The starting design was a helical minibinder of 67 residues, modelled against a UrcA family protein from Hyphomicrobiales.

Target sequence: MKRFALALPLSLASATAASAGTVDTPRCRTDLAQANALIQAVDTRTYKSPPRRNDYTAACTVLRQNRVDMRAATKIMQRCMTGRDRDENIGQMVASLGDIEMVLARNCR

Starting design: MKKLTEEEITEVFFRILVRVLKFILRNKSREGEVPVDSAYKFLSKSKLSASEKKKLFTEIAKEIKKQ

Co-folded model of the target and the binder:
Amino acid sequence: MKRFALALPLSLASATAASAGTVDTPRCRTDLAQANALIQAVDTRTYKSPPRRNDYTAACTVLRQNRVDMRAATKIMQRCMTGRDRDENIGQMVASLGDIEMVLARNCR
Amino acid sequence: MKKLTEEEITEVFFRILVRVLKFILRNKSREGEVPVDSAYKFLSKSKLSASEKKKLFTEIAKEIKKQ
Repeated sequence: MKRFALALPLSLASATAASAGTVDTPRCRTDLAQANALIQAVDTRTYKSPPRRNDYTAACTVLRQNRVDMRAATKIMQRCMTGRDRDENIGQMVASLGDIEMVLARNCR
Repeated sequence: MKKLTEEEITEVFFRILVRVLKFILRNKSREGEVPVDSAYKFLSKSKLSASEKKKLFTEIAKEIKKQ
């Protein structure tokens, strides 16, 4: 049985420098944490559900949700990242979205 | 065009996992966990050839060393 503990409170004493290539505002810190959570969900969902011969229903479901989450993460990166890090991360998301759209169009209806 | 094969879709899944790994490593936003394990597990279970798996494991190792 898993315990669902409350999220740990944020430390007020942590003086962490802002990551290079990010917009340093409370809203963007929150939004970038959300983007990270979305990408972690994509990671978990994708590796646990490999495509299966003769029935791509599960793979199509995974890819549709990945599309939603990666689109949301990309919008956050557009607002909350800057410079080379922004361009590289968005480029990776767009490449994945292109791959996803191709599979959905050809194999998923 | 024709439907993609299982192998082609598996490669799409793998590319997603590699791109996710690059994002997490670049942002260093997670404590105590590196998602390299998920990409590794995916490849070991895949039906890709041993040669292709070796190539892709090498790509993962290179991305980790860029840290």

None of these binders was made or tested; all structures and effects on binding were predicted.

The binder laid its first helix along a mostly helical face of the target. At the center, its Phe13 sat among target Thr46, Pro50, Pro51, Ala59, Val62 and Leu63, with binder Ile16, Leu17, Val20 and Phe23 continuing a nonpolar stripe. Alongside, binder Arg15 and Arg19 formed salt bridges with target Asp99, as binder Arg26 did with target Glu88. The binder's N-terminal loop rested near target Arg106 and Asn107, and its second helix covered target Tyr47. Each step altered the incumbent, the best design so far, and its changes were carried forward only if it outperformed that design.

The first step, p.Met1Ile/p.Phe13Leu/p.Phe42Tyr, performed on a par with the starting design in silico. Binder Leu13 retained target Thr46, Pro51 and Leu63 but reached less of the pocket than phenylalanine had. Binder Tyr42 left target Tyr47 and Pro50 to hydrogen-bond with Asp43, while binder Ser38 lost its own bond to that aspartate. Binder position 1 still touched target Arg106. Gains and losses may have balanced.

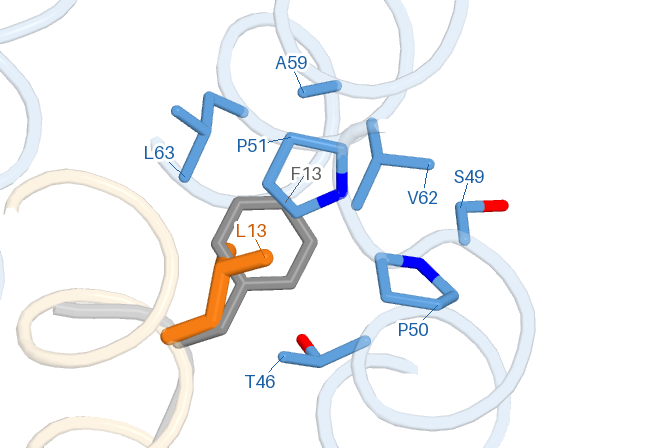
Binder change p.Phe13Leu near target Thr46, Pro51 and Leu63, with the old side chain gray, the new one orange and target residues blue. Each close-up shows one of several predicted models, with close polar atoms joined by dashes; the description keeps to bonds found in a majority of the models.

With p.Val20Trp, the design underperformed the incumbent in silico. Valine had rested on target Ile39 and Asp43, and tryptophan also reached Val42, Tyr47, Met70 and Met93. However, the pose shifted, and binder Glu6 lost its hold on target Arg53 and Tyr56. The bulky ring probably fitted only by displacing the helix, a reminder that extra local contact can carry a cost elsewhere.

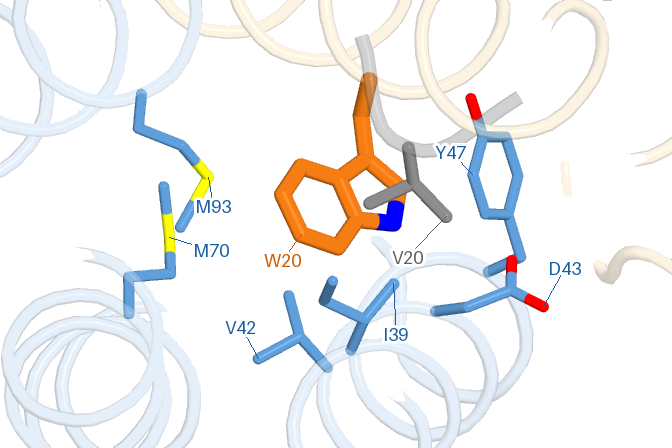
Binder change p.Val20Trp among target Ile39, Asp43, Met70 and Met93.

The combination p.Glu6Asp/p.Leu17Ile/p.Phe42Leu matched the incumbent in silico. Binder Asp6 formed a salt bridge with target Arg53, which glutamate had simply leaned on. Contact with target Asp43 was lost at binder position 17 and gained at 42, which in turn left target Pro50. The new charge pair brought no net benefit in this company.

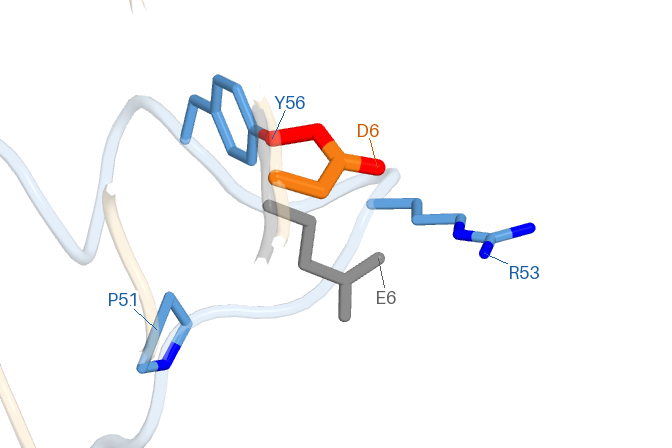
Binder change p.Glu6Asp beside target Pro51, Arg53 and Tyr56.

Next, p.Glu6Pro/p.Val20Gln/p.Phe42Trp underperformed in silico. Binder Pro6 stayed against target Tyr56 but lost the backbone hydrogen bond to it and the contact with Arg53. Binder Gln20 only grazed the site around target Ile39 where valine had sat, and binder Trp42 kept target Tyr47 without Pro50. A polar amide may have suited the largely nonpolar site poorly, though no single change could be blamed.

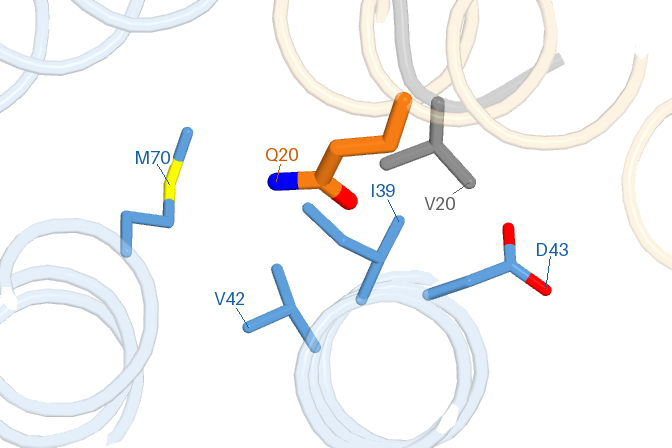
Binder change p.Val20Gln facing target Ile39, Val42, Asp43 and Met70.

The pair p.Met1Ala/p.Leu17Met made no appreciable difference in silico. Alanine still touched target Arg106, and binder Met17 held target Thr46 and Tyr47 while releasing Asp43. A flexible nonpolar chain apparently stood in adequately for leucine over the target's aromatic ring.

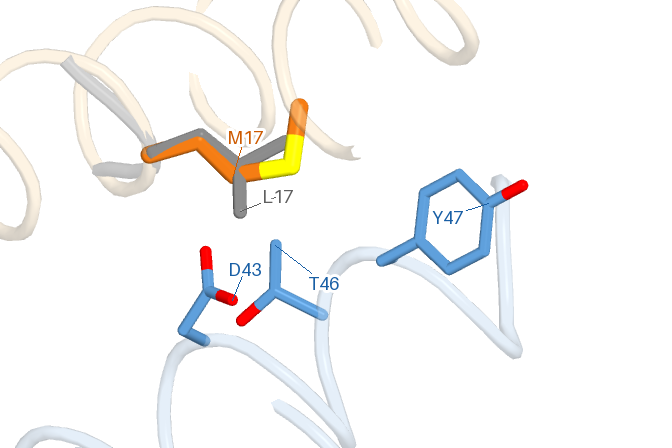
Binder change p.Leu17Met against target Asp43, Thr46 and Tyr47.

After p.Val12Asn, the design was level with the incumbent in silico. Asparagine preserved valine's contacts with target Asp99 and Val103 and added a hydrogen bond to the Asp99 backbone, while binder Arg19 lost its bond to target Ser96. Polar groups must give up water to pair with each other, so a new hydrogen bond often yields little.

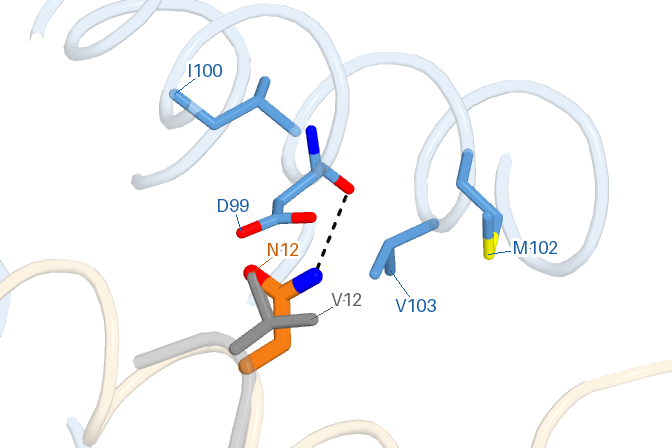
Binder change p.Val12Asn next to target Asp99 and Val103.

The change p.Ile16Ala underperformed by a wide margin in silico. Isoleucine had lain against target Thr46 and Ile100, bridging helices in the middle of the site. With alanine, the binder could not be placed reliably, so there were no new contacts to interpret. A lone methyl group presumably left a gap in the nonpolar core of the interface.

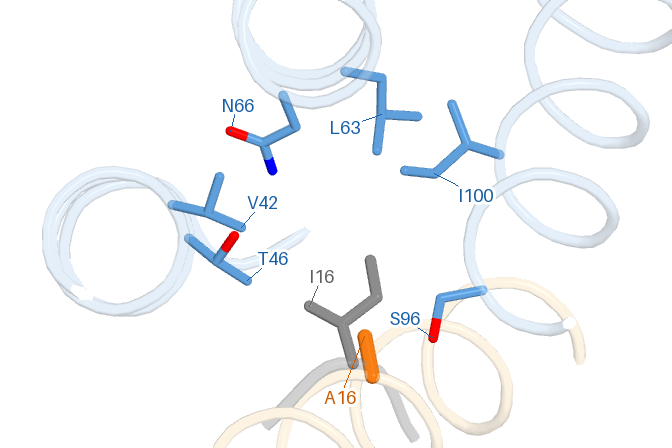
Binder change p.Ile16Ala amid target Val42, Thr46, Leu63 and Ile100.

In silico, p.Phe23Leu proved neutral. Leucine maintained the ring's contacts with target Ile39 and Asn89 and exchanged Met77 for Met93, while binder Ile24 came to touch target Asp43. This patch, lined with pliable methionines, seemed to accept either an aromatic or an aliphatic side chain.

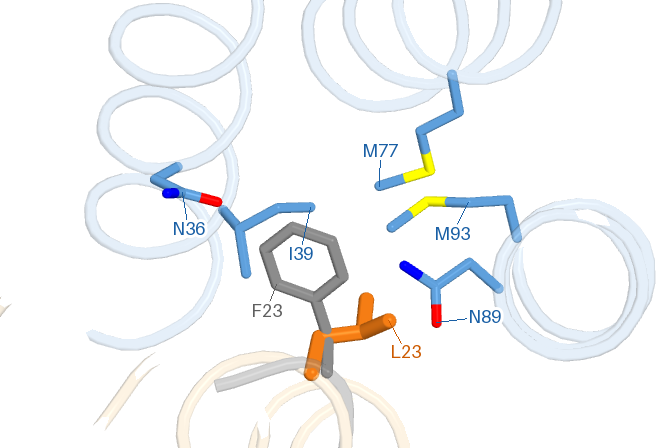
Binder change p.Phe23Leu near target Ile39, Met77, Asn89 and Met93.

The loop change p.Ser29His tied with the incumbent in silico. Neither serine nor histidine engaged the target consistently from this position between the binder's first and second helices. Binder Met1 lost its contact with target Arg106 at no evident cost, suggesting that it contributed little.

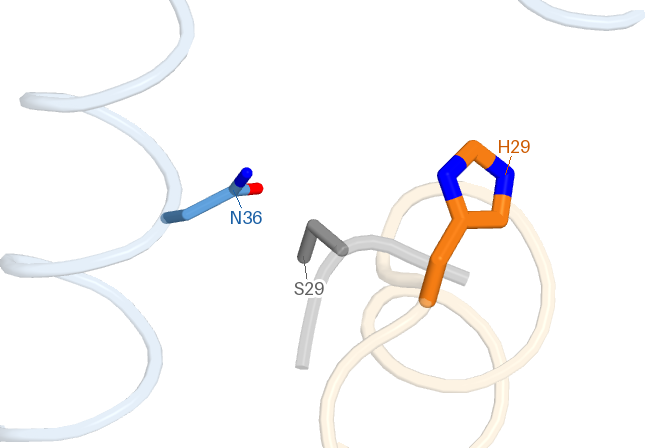
Binder change p.Ser29His with target Asn36 nearby.

Near the N terminus, p.Leu4Phe left performance in silico essentially unchanged. Like leucine, phenylalanine lay on target Met102, Val103 and Arg106, and the backbone hydrogen bond to Asn107 persisted. The larger side chain was accommodated but found no additional partner.

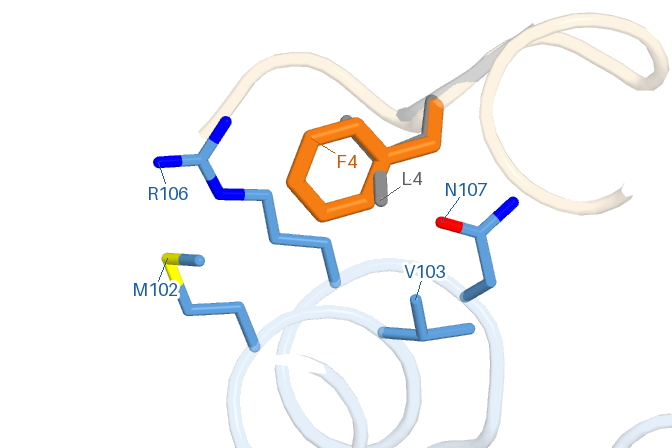
Binder change p.Leu4Phe over target Met102, Val103, Arg106 and Asn107.

The step p.Ser29Asp neither outperformed nor underperformed in silico. Aspartate, like serine, had no lasting contact with the target. Far along the chain, binder Glu6 gained a salt bridge with target Arg53, and once again a charge pair there came without an overall gain.

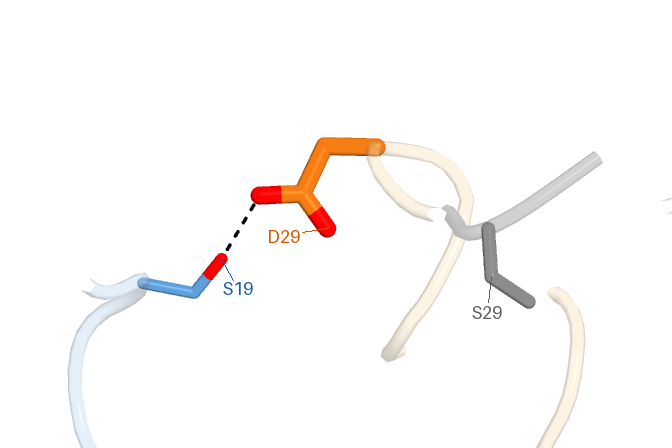
Binder change p.Ser29Asp near target Ser19, with the old binder overlaid on the new pose.

Making p.Arg26Lys gave a result comparable to the incumbent in silico. Lysine kept the salt bridge with target Glu88 and added one with Asp85, but lost arginine's hydrogen bond to target Asn89. Either positive side chain appeared to complement this acidic patch.

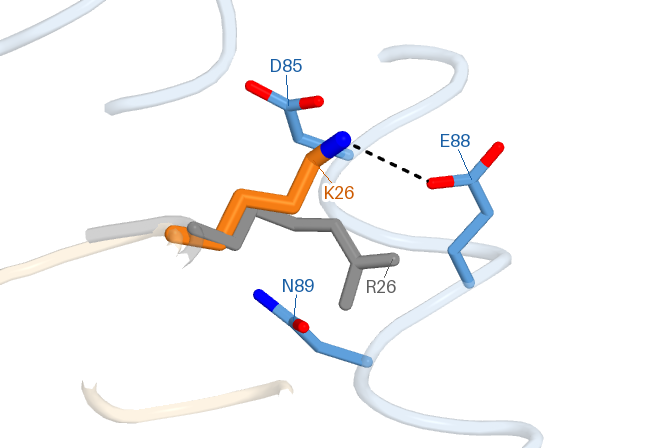
Binder change p.Arg26Lys facing target Asp85, Glu88 and Asn89.

The substitution p.Arg30Lys had no clear effect in silico. This binder loop position kept its charge and had no stable partner on the target before or after. The starting design was still the incumbent.

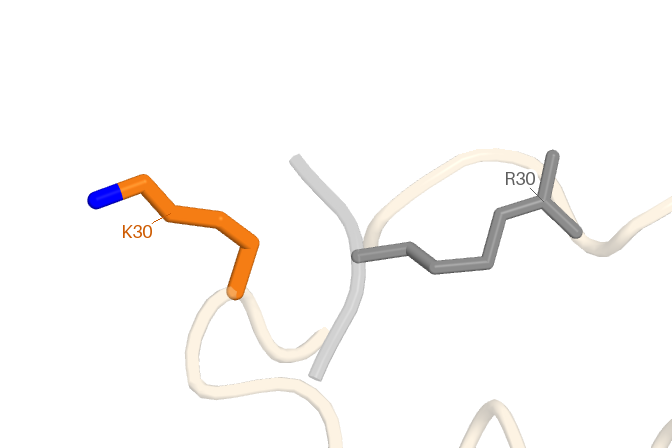
Binder change p.Arg30Lys, with the old binder overlaid on the new pose and no target residue near enough to draw.

In the first helix, p.Ile9Lys outperformed the incumbent in silico and was carried forward. Isoleucine had touched target Pro51, Tyr56, Val103 and Asn107, whereas lysine kept only Pro51 and Val103. Binder Phe13 gained target Ser49, but binder Leu4 left target Met102, and binder Glu6 lost its backbone bond to target Tyr56. These contacts did not readily explain the gain. Possibly lysine suited the rim of the site, since its carbon chain can pack while its charged tip stays in water.

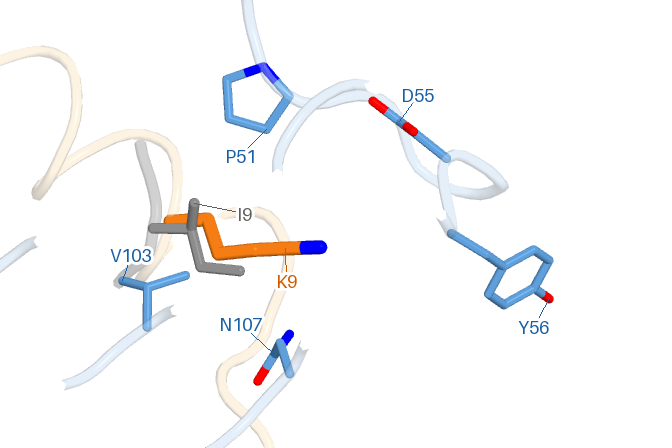
Binder change p.Ile9Lys among target Pro51, Asp55, Tyr56 and Val103.

On that background, p.Glu6Ile/p.Leu56Lys outperformed in silico, and both changes joined the incumbent. Glutamate had been lying against target Arg52 and Arg53; isoleucine held these and added Pro51. Binder Phe42 also reached that proline, and binder Leu4 regained target Met102. Position 56, in the binder's third helix, made no regular contact in either form. Nonpolar packing along the target loop was a plausible cause, but an indirect effect of binder Lys56 could not be excluded.

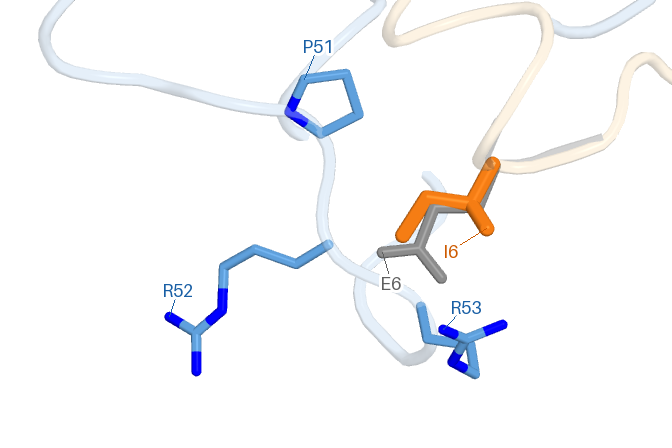
Binder change p.Glu6Ile along target Pro51, Arg52 and Arg53.

Adding p.Thr10Ile produced a draw in silico, so threonine stayed. It had only brushed target Pro51, and isoleucine settled against it more fully. With several binder residues already around that proline, further coverage may have had little to offer.

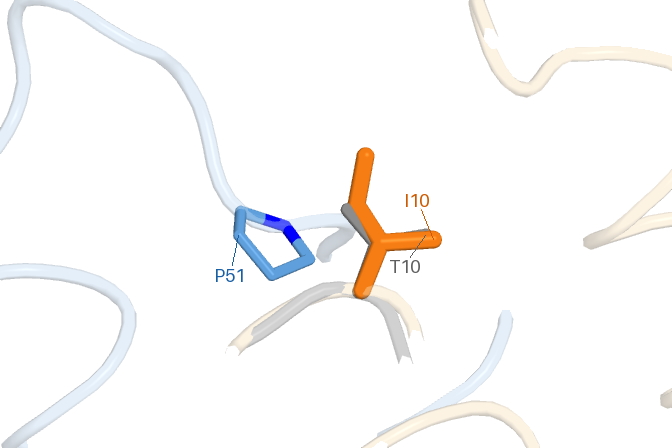
Binder change p.Thr10Ile beside target Pro51.

In the third helix, p.Lys54Phe outperformed the incumbent in silico and was retained. Lysine had made no sustained contact, but phenylalanine reached target Tyr47 and Pro50. Binder Val20 and Ile24 also picked up target Val42 and Ile39, respectively, although some peripheral contacts lapsed, including that of binder Lys3 with target Asn107. Aromatic rings pack well against both tyrosine and proline, so the gain likely came from extending the nonpolar interface to this helix.

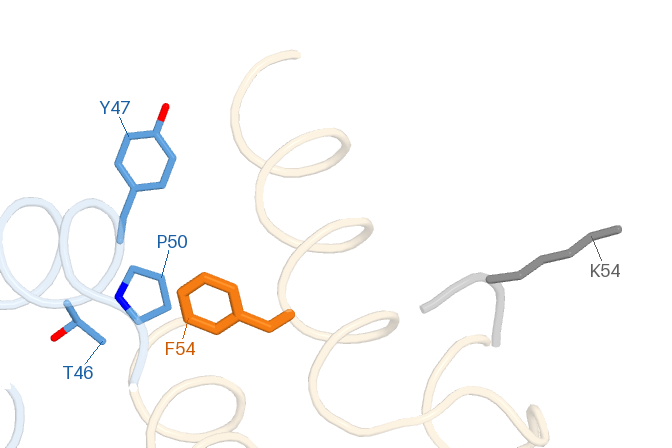
Binder change p.Lys54Phe near target Thr46, Tyr47 and Pro50, with the old binder overlaid on the new pose.

Back in the first helix, p.Ile16Arg underperformed the new incumbent severely in silico and was discarded. Isoleucine had still been lodged against target Thr46 and Ile100, and with arginine no dependable pose emerged. A long, charged side chain probably could not be buried there. Together with the alanine result, this suggested a need for both adequate bulk and nonpolar character.

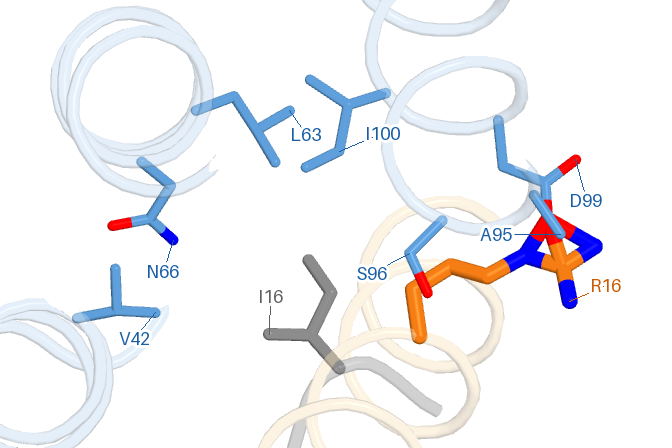
Binder change p.Ile16Arg amid target Val42, Leu63, Asp99 and Ile100.

The design carrying p.Val12Ile/p.Val20Ala/p.Asn27Met outperformed in silico and became the incumbent. Binder Ile12 kept target Asp99 but not Val103, and binder Ala20 kept target Asp43 while withdrawing from Ile39 and Val42. Binder Met27 traded asparagine's hydrogen bond to target Asn36 for packing against Thr22 and Met81. Binder Lys22 gained a salt bridge with target Glu88, as binder Arg15 and Arg19 lost theirs with target Asp99. A smaller residue at 20 may have let the helix settle while methionine reached new surface, but the contributions could not be separated.

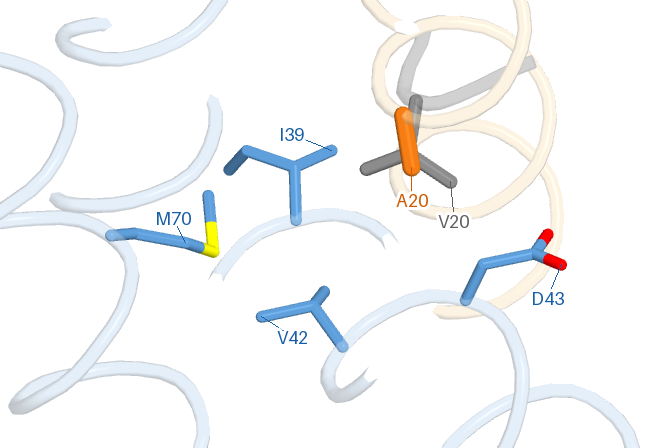
Binder change p.Val20Ala facing target Ile39, Val42, Asp43 and Met70.

The best design overall carried p.Glu6Ile/p.Ile9Lys/p.Val12Ile/p.Val20Ala/p.Asn27Met/p.Lys54Phe/p.Leu56Lys. It far outperformed the starting design in silico, and its interface was predicted with confidence.

Final design: MKKLTIEEKTEIFFRILVRALKFILRMKSREGEVPVDSAYKFLSKSKLSASEKFKKFTEIAKEIKKQ

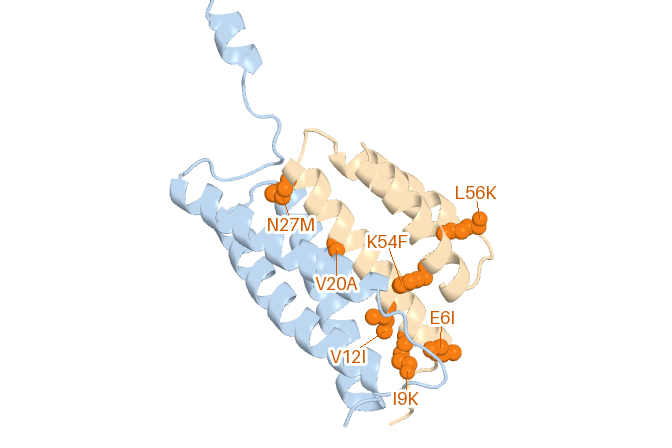
The final complex, with the target pale blue, the binder pale orange and side chains that differ from the start as orange spheres.

For this target, the predictions favored a helix with a nonpolar stripe through binder positions 13, 16, 17 and 23. Binder Ile16, against target Thr46 and Ile100, was the most sensitive to change, while the others tolerated the nonpolar substitutes tried. Around that core, the predictions favored lysine at binder position 9 and phenylalanine at 54, over target Tyr47 and Pro50, and they accepted either positive residue at 26, opposite target Glu88. Nonpolar residues at binder positions 6 and 27 and alanine at 20 were favored within combinations. Changes at binder loop positions 29 and 30 offered nothing. The choices to avoid for predicted binding were a tiny or positively charged residue at 16, a bulky ring at 20 and, less certainly, a long polar side chain there.